# A nanobody against an Actinomycetes acylphosphatase

The binder covers a patch of acylphosphatase from Actinomycetes made up of an acidic helix, a largely hydrophobic strand and the arginine-bearing loop between them. All structures and binding effects described here are computed predictions rather than measurements.

Target sequence: MSTQVRALIWVEGTVQGVGYRWWVTQHAERLGLVGHARNLSDGRVEIEAQGGSEAVQELIDMVTERRPRARRPGYTTGFLVEHHPPRPRAAGFHPW

Starting nanobody: QVQLQESGGGLVQAGGSLRLSCAASRSISIFYAMNWYRQPPGMQRELVATIKISGRTKYADSVKGRFTISRDRARNTVYLQMNSLKPEDTGVYYCNAKQGGFSGGEEYDYWGQGTQVTVSS

The two are predicted to dock like this:
């Protein structure tokens, strides 16, 4: 059983209204992660990702990559990443 | 503005251990990578270890298995545990933090002042 980890990521830039939450959701689902991607009123996108440590690391790498090889919608200008204990009974990944 | 301050260097006999610390004046949760570099006497500065914001790590071949980079996000500090030290590990060790550099954006490179590590035989 892989170690369960939980990360919260806030992404800054031109990231709302450009398909960014959908892009995150597709990759999170592919990686088997639970959590959400949510537009905040200040223009940021909030991402919560919980799952195996490698899967969470991969999602963090994808959203924080400076020059992504895969097409990432919008333009990222910055981020903040926090790690937190896993939540019990988490299910699904929600593009809120 | 980000300030980085290294500590923990010193003189140690071959086979010994040291732990370097790098305290950041701001949250390290905003840097896409934090690194340790070293500059041996008379040589160019070289990358020793990287920790990415994701937690993934990389090491120079010359230090794999002997050095471990880690971080304490609550203290905004990055560490380099150096075990089984050799005379060739002698040099000034620098902490480095990288921010920005997204498409079309500014790239910021922050450096500490360095801490001397001397390994005697």
């Amino acid at each position: 059983m892989s170690t369960q980890v939980r990360a919260l990521i806030w992404v800054e830039g031109t990231v709302q209204g450009v398909g960014y939450r959908w892009w995150v959701t597709q990759h999170a689902e592919r990686l088997g992660l639970v959590g959400h991607a949510r537009n905040l009123s200040d223009g940021r996108v909030e991402i919560e990702a919980q799952g195996g440590s490698e899967a969470v690391q991969e999602l963090i790498d994808m959203v924080t990559e400076r020059r992504p090889r895969a097409r990432r919608p919008g333009y990222t200008t910055g981020f903040l990443v926090e790690h937190h204990p896993p939540r019990p009974r988490a299910a699904g990944f929600h593009p809120w | 503005q980000v300030q980085l301050q290294e500590s923990g260097g010193g003189l140690v006999q071959a086979g010994g251990s040291l732990r370097l610390s790098c305290a950041a004046s701001r949250s390290i949760s905003i840097f896409y990578a934090m690194n340790w570099y070293r500059q041996p006497p008379g040589m160019q500065r070289e990358l020793v270890a990287t920790i990415k914001i994701s937690g993934r790590t990389k090491y120079a071949d010359s230090v794999k298995g002997r050095f471990t980079i880690s971080r304490d996000r609550a203290r905004n500090t990055v560490y380099l545990q150096m075990n089984s030290l050799k005379p060739e590990d002698t040099g000034v060790y620098y902490c480095n933090a990288k921010q920005g550099g997204f498409s079309g954006g500014e790239e910021y490179d922050y450096w500490g002042q360095g801490t001397q590590v001397t390994v005697s035989s």

Numbering runs sequentially along each chain rather than following an antibody scheme. Every replacement is in the binder, and each mutant is made from, and compared with, the best design so far.

## CDR1 and the target strand

Q: Binder S29 rests on target L80 and hydrogen-bonds to the backbone of V81. What does S29N do?

A: Predicted affinity increases, and S29N is kept. N29 retains the backbone-to-backbone bond with target V81 and packs against that residue instead of L80. Asparagine may fit this stretch of strand more closely, although serine's additional hydrogen bond is lost.

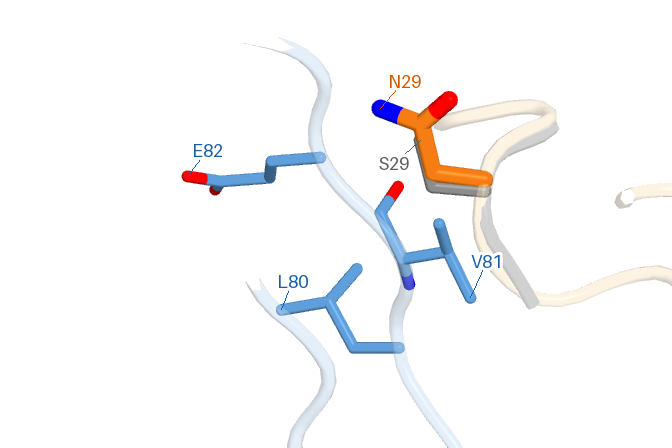
S29N beside target L80, V81 and E82, with the old side chain gray, the new one orange and target residues blue. Dashes in these pictures mark polar contacts in a single prediction; the discussion ignores those that don't recur across predictions.

## CDR1, CDR3 and the target loop

Q: Binder Y32 hydrogen-bonds to target R66 and lies against R66 and F79. Binder F102 packs against target T64, E65, R66, T76, T77 and F79, while binder E106 has no lasting contact. How do Y32E, F102W and E106R fare together?

A: Predicted binding is weaker. E32 reaches target E65 and the R66 backbone, but W102 only grazes the target and R106 makes no stable contact. Binder E107 also loses its salt bridge to R66. Reduced aromatic packing may contribute.

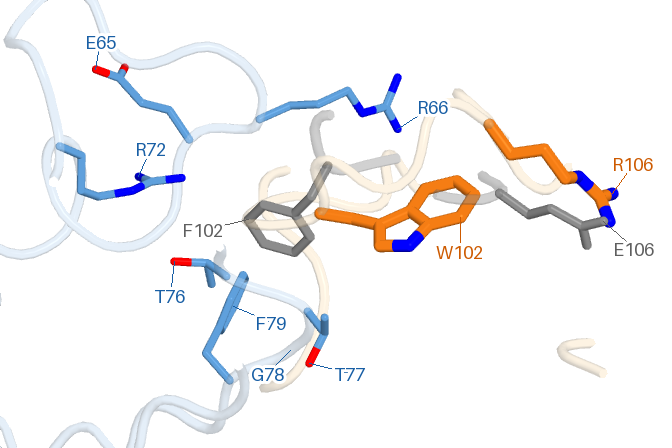
F102W and E106R near target E65, R66 and T76 to F79.

Q: What about Y32E and F102W alone, replacing the same two rings that flank target R66 and F79?

A: This pair is also predicted to be damaging, so E106R is not needed for a setback. W102 forms a backbone bond with target T76 and packs on T77, while E32 again meets E65 and the R66 backbone. Neither covers F79, a loss that new bonds elsewhere may not offset.

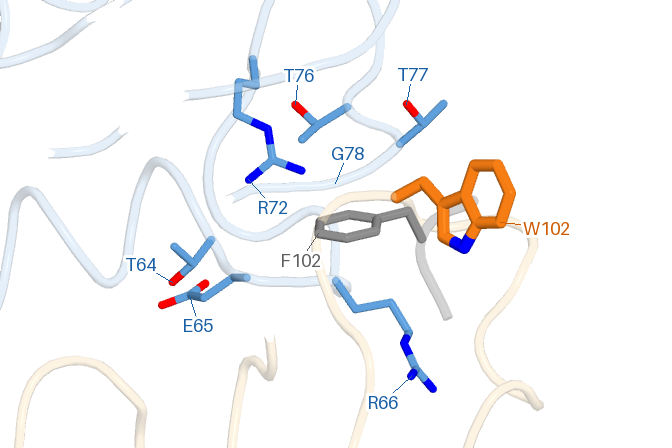
F102W among target T64 to R66 and T76 to G78.

Q: Next to the broadly packed F102, binder S103 bonds through its backbone to target R66 and Y75, and binder G105 brushes Y75. What follows from F102T, S103L and G105I?

A: Predicted affinity decreases. T102 and L103 only skim the target around T77, and I105 finds no lasting partner. Losing both the ring and the backbone bonds plausibly loosens CDR3, though the individual effects cannot be separated.

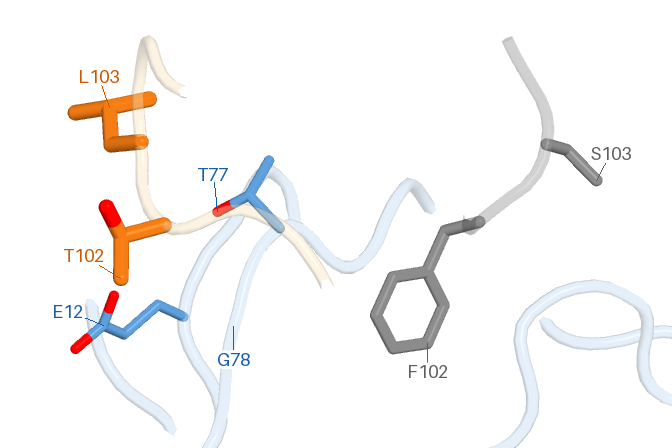
F102T and S103L near target E12, T77 and G78, with the old binder laid onto the new pose.

Q: What happens with only Y32E, at the tyrosine that touches target R66 and F79?

A: The mutant is inferior by the score. E32 lies against target E65, another acid, and binder F102 loses its packing on E65 and R66. Binder K52 gains a salt bridge to E65, but in this setting the tyrosine's contacts seem to be worth more.

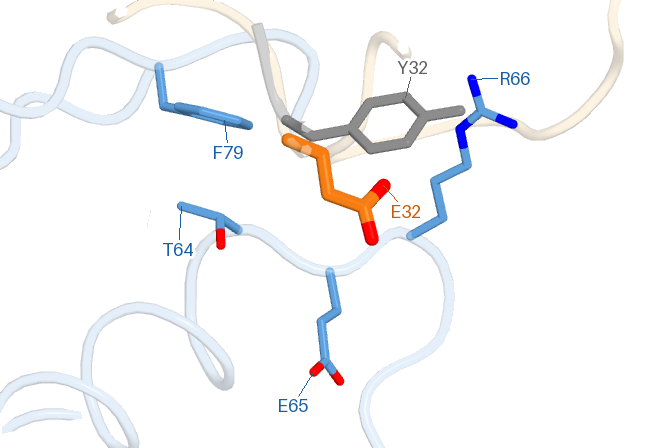
Y32E beside target T64, E65, R66 and F79.

Q: Binder F102 spans the target's loop and strand, while binder G104 lightly touches target Y75. How do F102H and G104I perform?

A: Predicted binding is much weaker, and the mutant cannot be placed reliably on the target. Histidine is more polar than phenylalanine, and isoleucine restricts the backbone more than glycine. Either could matter, but there are no dependable contacts to judge by.

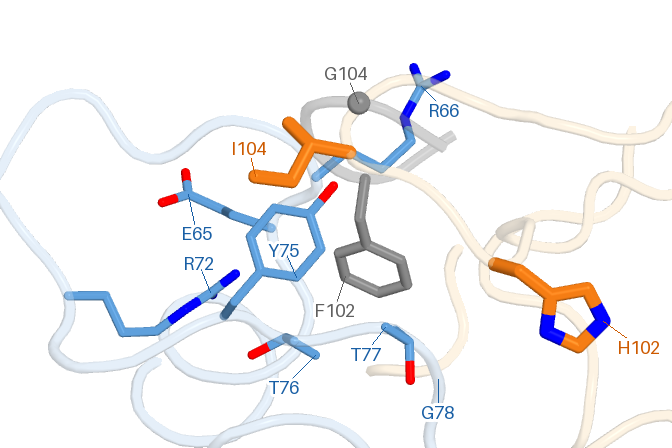
F102H and G104I, laid onto the earlier design's pose, near target E65, R66 and Y75 to G78.

Q: What does G104N do alone, given that the glycine merely grazes target Y75?

A: Predicted affinity decreases sharply. N104 makes no stable contact, binder Y32 loses its hydrogen bond to target R66, and binder F102 parts from E65 and R66. The effect looks indirect: this version of CDR3 may need glycine's flexibility to seat its ring.

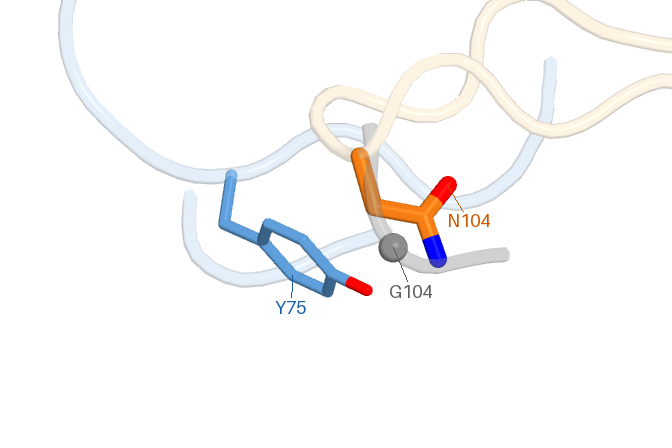
G104N near target Y75.

## CDR2, CDR3 and the hydrophobic patch

Q: Binder I53 sits on target T64, F79 and V81, and F102 shares T64 and F79 with it. What results from I53V with F102W?

A: The pair is predicted to be advantageous, and both replacements are carried forward. V53 keeps the same three partners. W102 hydrogen-bonds to the target T64 backbone and covers T76 through F79, although binder K52 loses its salt bridge to D61. The larger ring may fit well in this company, but neither replacement is tested alone.

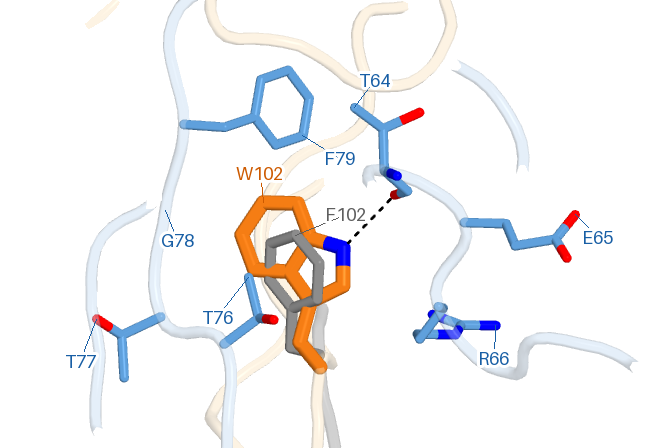
F102W beside target T64 to R66 and T76 to F79.

## Charges around the target loop

Q: Binder Y32 still bonds to target R66 and packs on F79, whereas binder E106 and Y108 have no lasting contacts. What do Y32E, E106R and Y108E do?

A: Predicted binding is stronger, and all three are kept. E32 meets target E65 and bonds to the R66 backbone, while R106 and E108 stay unengaged. Binder W102 gains packing on target Y75 but loses some earlier contacts, and binder K52 regains its bridge to D61.

This mutant differs from the earlier Y32E, F102W and E106R combination only by I53V and Y108E. The value of glutamate at 32 thus appears to depend on its surroundings, in a way the contacts do not fully explain.

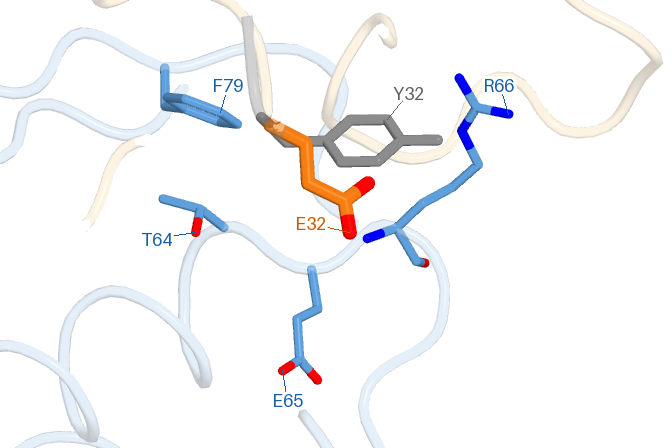
Y32E near target T64, E65, R66 and F79.

Q: Binder K98 brushes target R66, binder D109 forms a salt bridge with it, and binder G104 now has no stable contact. How do K98L, G104N and D109Q fare?

A: Predicted affinity increases, and this becomes the best design so far. L98 packs against target R66, while N104 and Q109 make no lasting contact. Binder W102 adds a bond to the R66 backbone and packing on R67. Leucine may suit the arginine's hydrocarbon stem while removing a like charge, though the credit belongs to the set. G104N, costly earlier, is accommodated here.

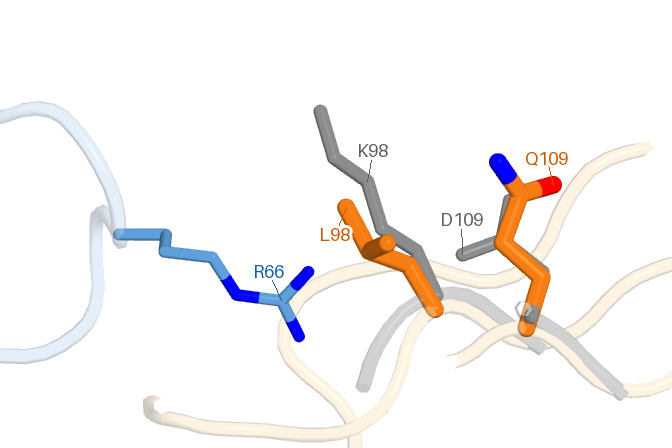
K98L and D109Q beside target R66.

## CDR3 and its neighbours across the interface

Q: Binder E32 contacts target E65 and the R66 backbone. Binder W102 packs on target R66, R67 and Y75 and bonds to the backbones of R66 and T76. What happens when E32Y and W102F restore the starting residues?

A: The mutant is far inferior by the score. Y32 packs on target F79, and F102 lies along T76 to F79, away from the arginines. Binder K52 loses D61, and binder Q99 loses its bond to R66. The altered binder seems to depend on engaging the loop, which the original pair does poorly here.

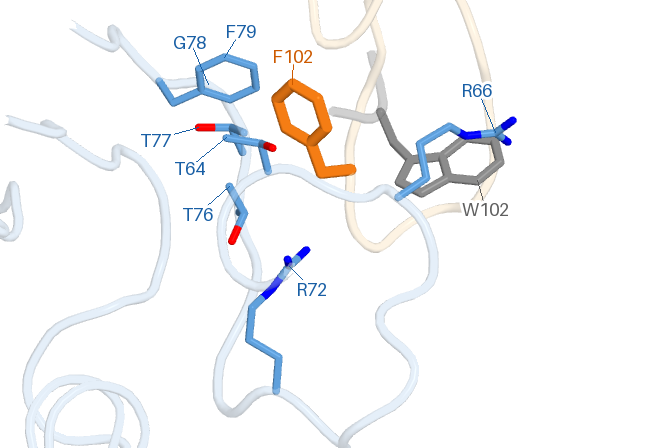
W102F near target T64, R66 and T76 to F79, with the old binder laid onto the new pose.

Q: Binder I30 rests on target L80, and W102 lies against target R66, R67 and Y75. What is the effect of I30M with W102E?

A: Predicted affinity falls steeply, and no trustworthy pose emerges. Glutamate might seem a match for two arginines, but it lacks tryptophan's broad packing surface. That is a plausible cause, though I30M may contribute.

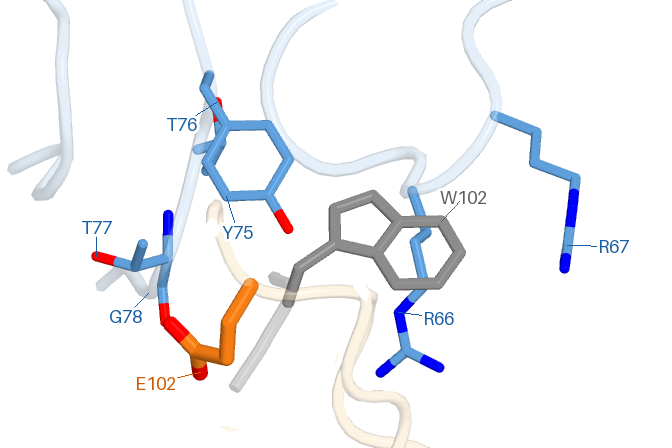
W102E, laid onto the earlier design's pose, near target R66, R67 and Y75 to G78.

Q: Binder F31 lightly touches target F79, and binder R56 forms salt bridges with target E58 and D61. What do F31M and R56K change?

A: They are predicted to be tolerated, with about the same result, and are not kept. M31 also just grazes F79, while K56 retains both bridges and packs on target Q57 and D61. Either positive side chain appears to serve at 56.

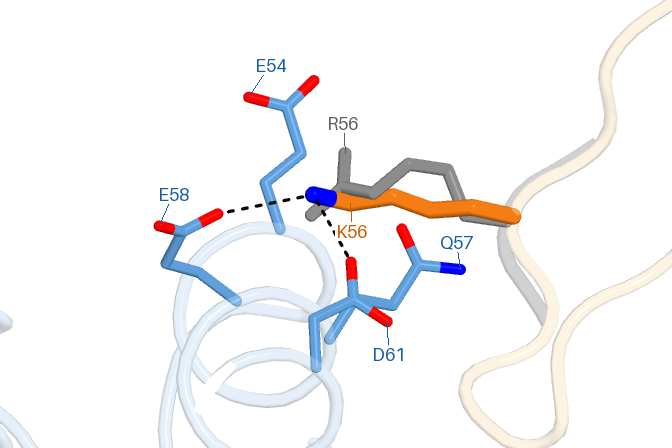
R56K beside target E54, Q57, E58 and D61.

Q: Binder N29 pairs with target V81, binder L98 packs on target R66, and W102 contacts R66, R67, Y75 and T76. How do N29D, L98N and W102F perform?

A: Predicted binding is far weaker. D29 preserves the V81 contacts, but N98 scarcely reaches R66 and F102 keeps only its packing on R66. Thinner coverage of the target loop is the likeliest explanation.

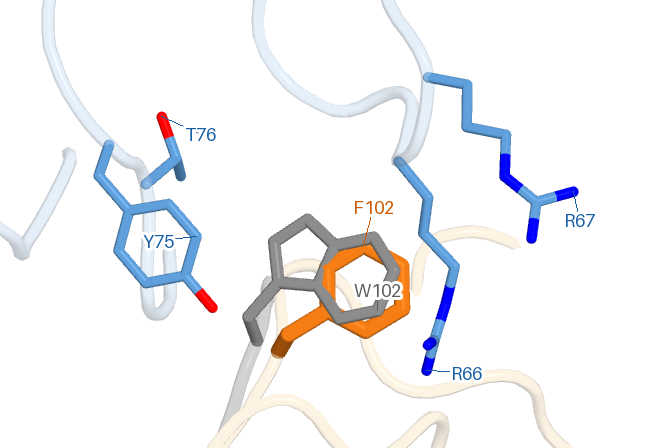
W102F near target R66, R67, Y75 and T76.

## The acidic helix and the adjoining loop

Q: Binder K52 forms salt bridges with target D61 and E65, while binder L98 and W102 both press on target R66. What follows from K52Y, L98Q and W102E?

A: They are expected to hurt badly, and the binder's placement becomes uncertain. The mutant gives up a complementary charge and two hydrophobic side chains at once, so no single replacement can be blamed.

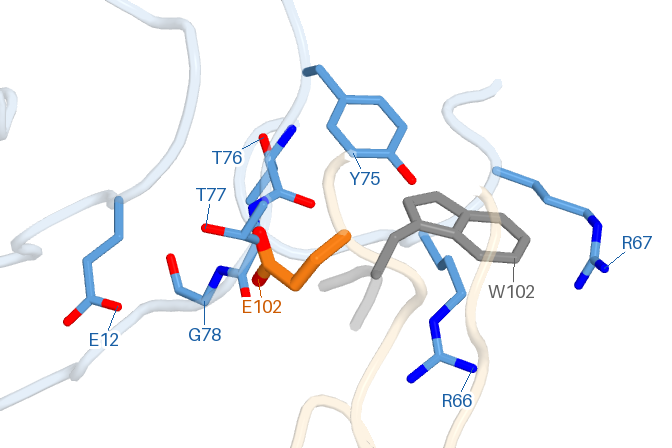
W102E, laid onto the earlier design's pose, near target R66, R67 and Y75 to G78.

Q: Binder K52 bridges to target D61 and E65, and binder R56 to target E58 and D61. What do K52R and R56Y do?

A: Predicted affinity decreases greatly. R52 bridges only to D61, Y56 just brushes Q57 and D61, and binder W102 loses its packing on target R67. Going from four salt bridges to one across this acidic surface probably accounts for much of the loss.

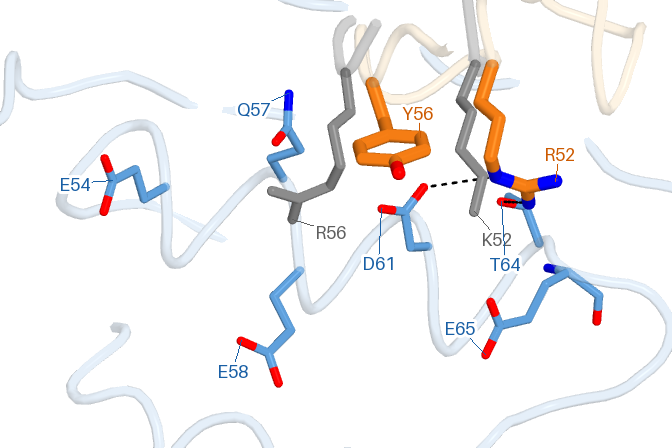
K52R and R56Y beside target E54, Q57, E58, D61, T64 and E65.

## What the target wants

The best design overall carries S29N, Y32E, I53V, K98L, F102W, G104N, E106R, Y108E and D109Q. Its predicted binding is far stronger than that of the starting nanobody, and its interface is modelled with confidence.

Final sequence: QVQLQESGGGLVQAGGSLRLSCAASRSINIFEAMNWYRQPPGMQRELVATIKVSGRTKYADSVKGRFTISRDRARNTVYLQMNSLKPEDTGVYYCNALQGGWSNGREEQYWGQGTQVTVSS

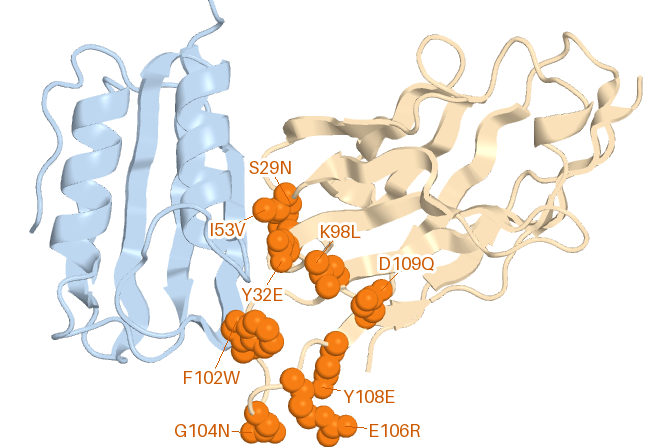
The whole final complex, with the target pale blue, the binder pale orange and side chains that differ from the start as orange spheres.

At the target's loop, the predictions favor a large aromatic at binder 102, with tryptophan covering R66, R67 and Y75 in the final design. Binder L98 adds hydrophobic packing on R66, and binder E107 forms a salt bridge with R67.

Opposite target E58, D61 and E65, they favor positive charges: lysine at binder 52 and arginine or lysine at 56. Binder S54, never varied, adds a hydrogen bond to D61. Along the strand, the favored arrangement has binder N29 pairing with the V81 backbone, and aliphatic side chains at binder 30, on L80, and 53, on T64, F79 and V81.

The predictions argue against combinations that put a small or polar residue at 102 or strip positive charge from CDR2. They also warn against treating Y32E or G104N as general improvements: each is predicted to hurt alone in an early design, and each enters the final one only with other replacements.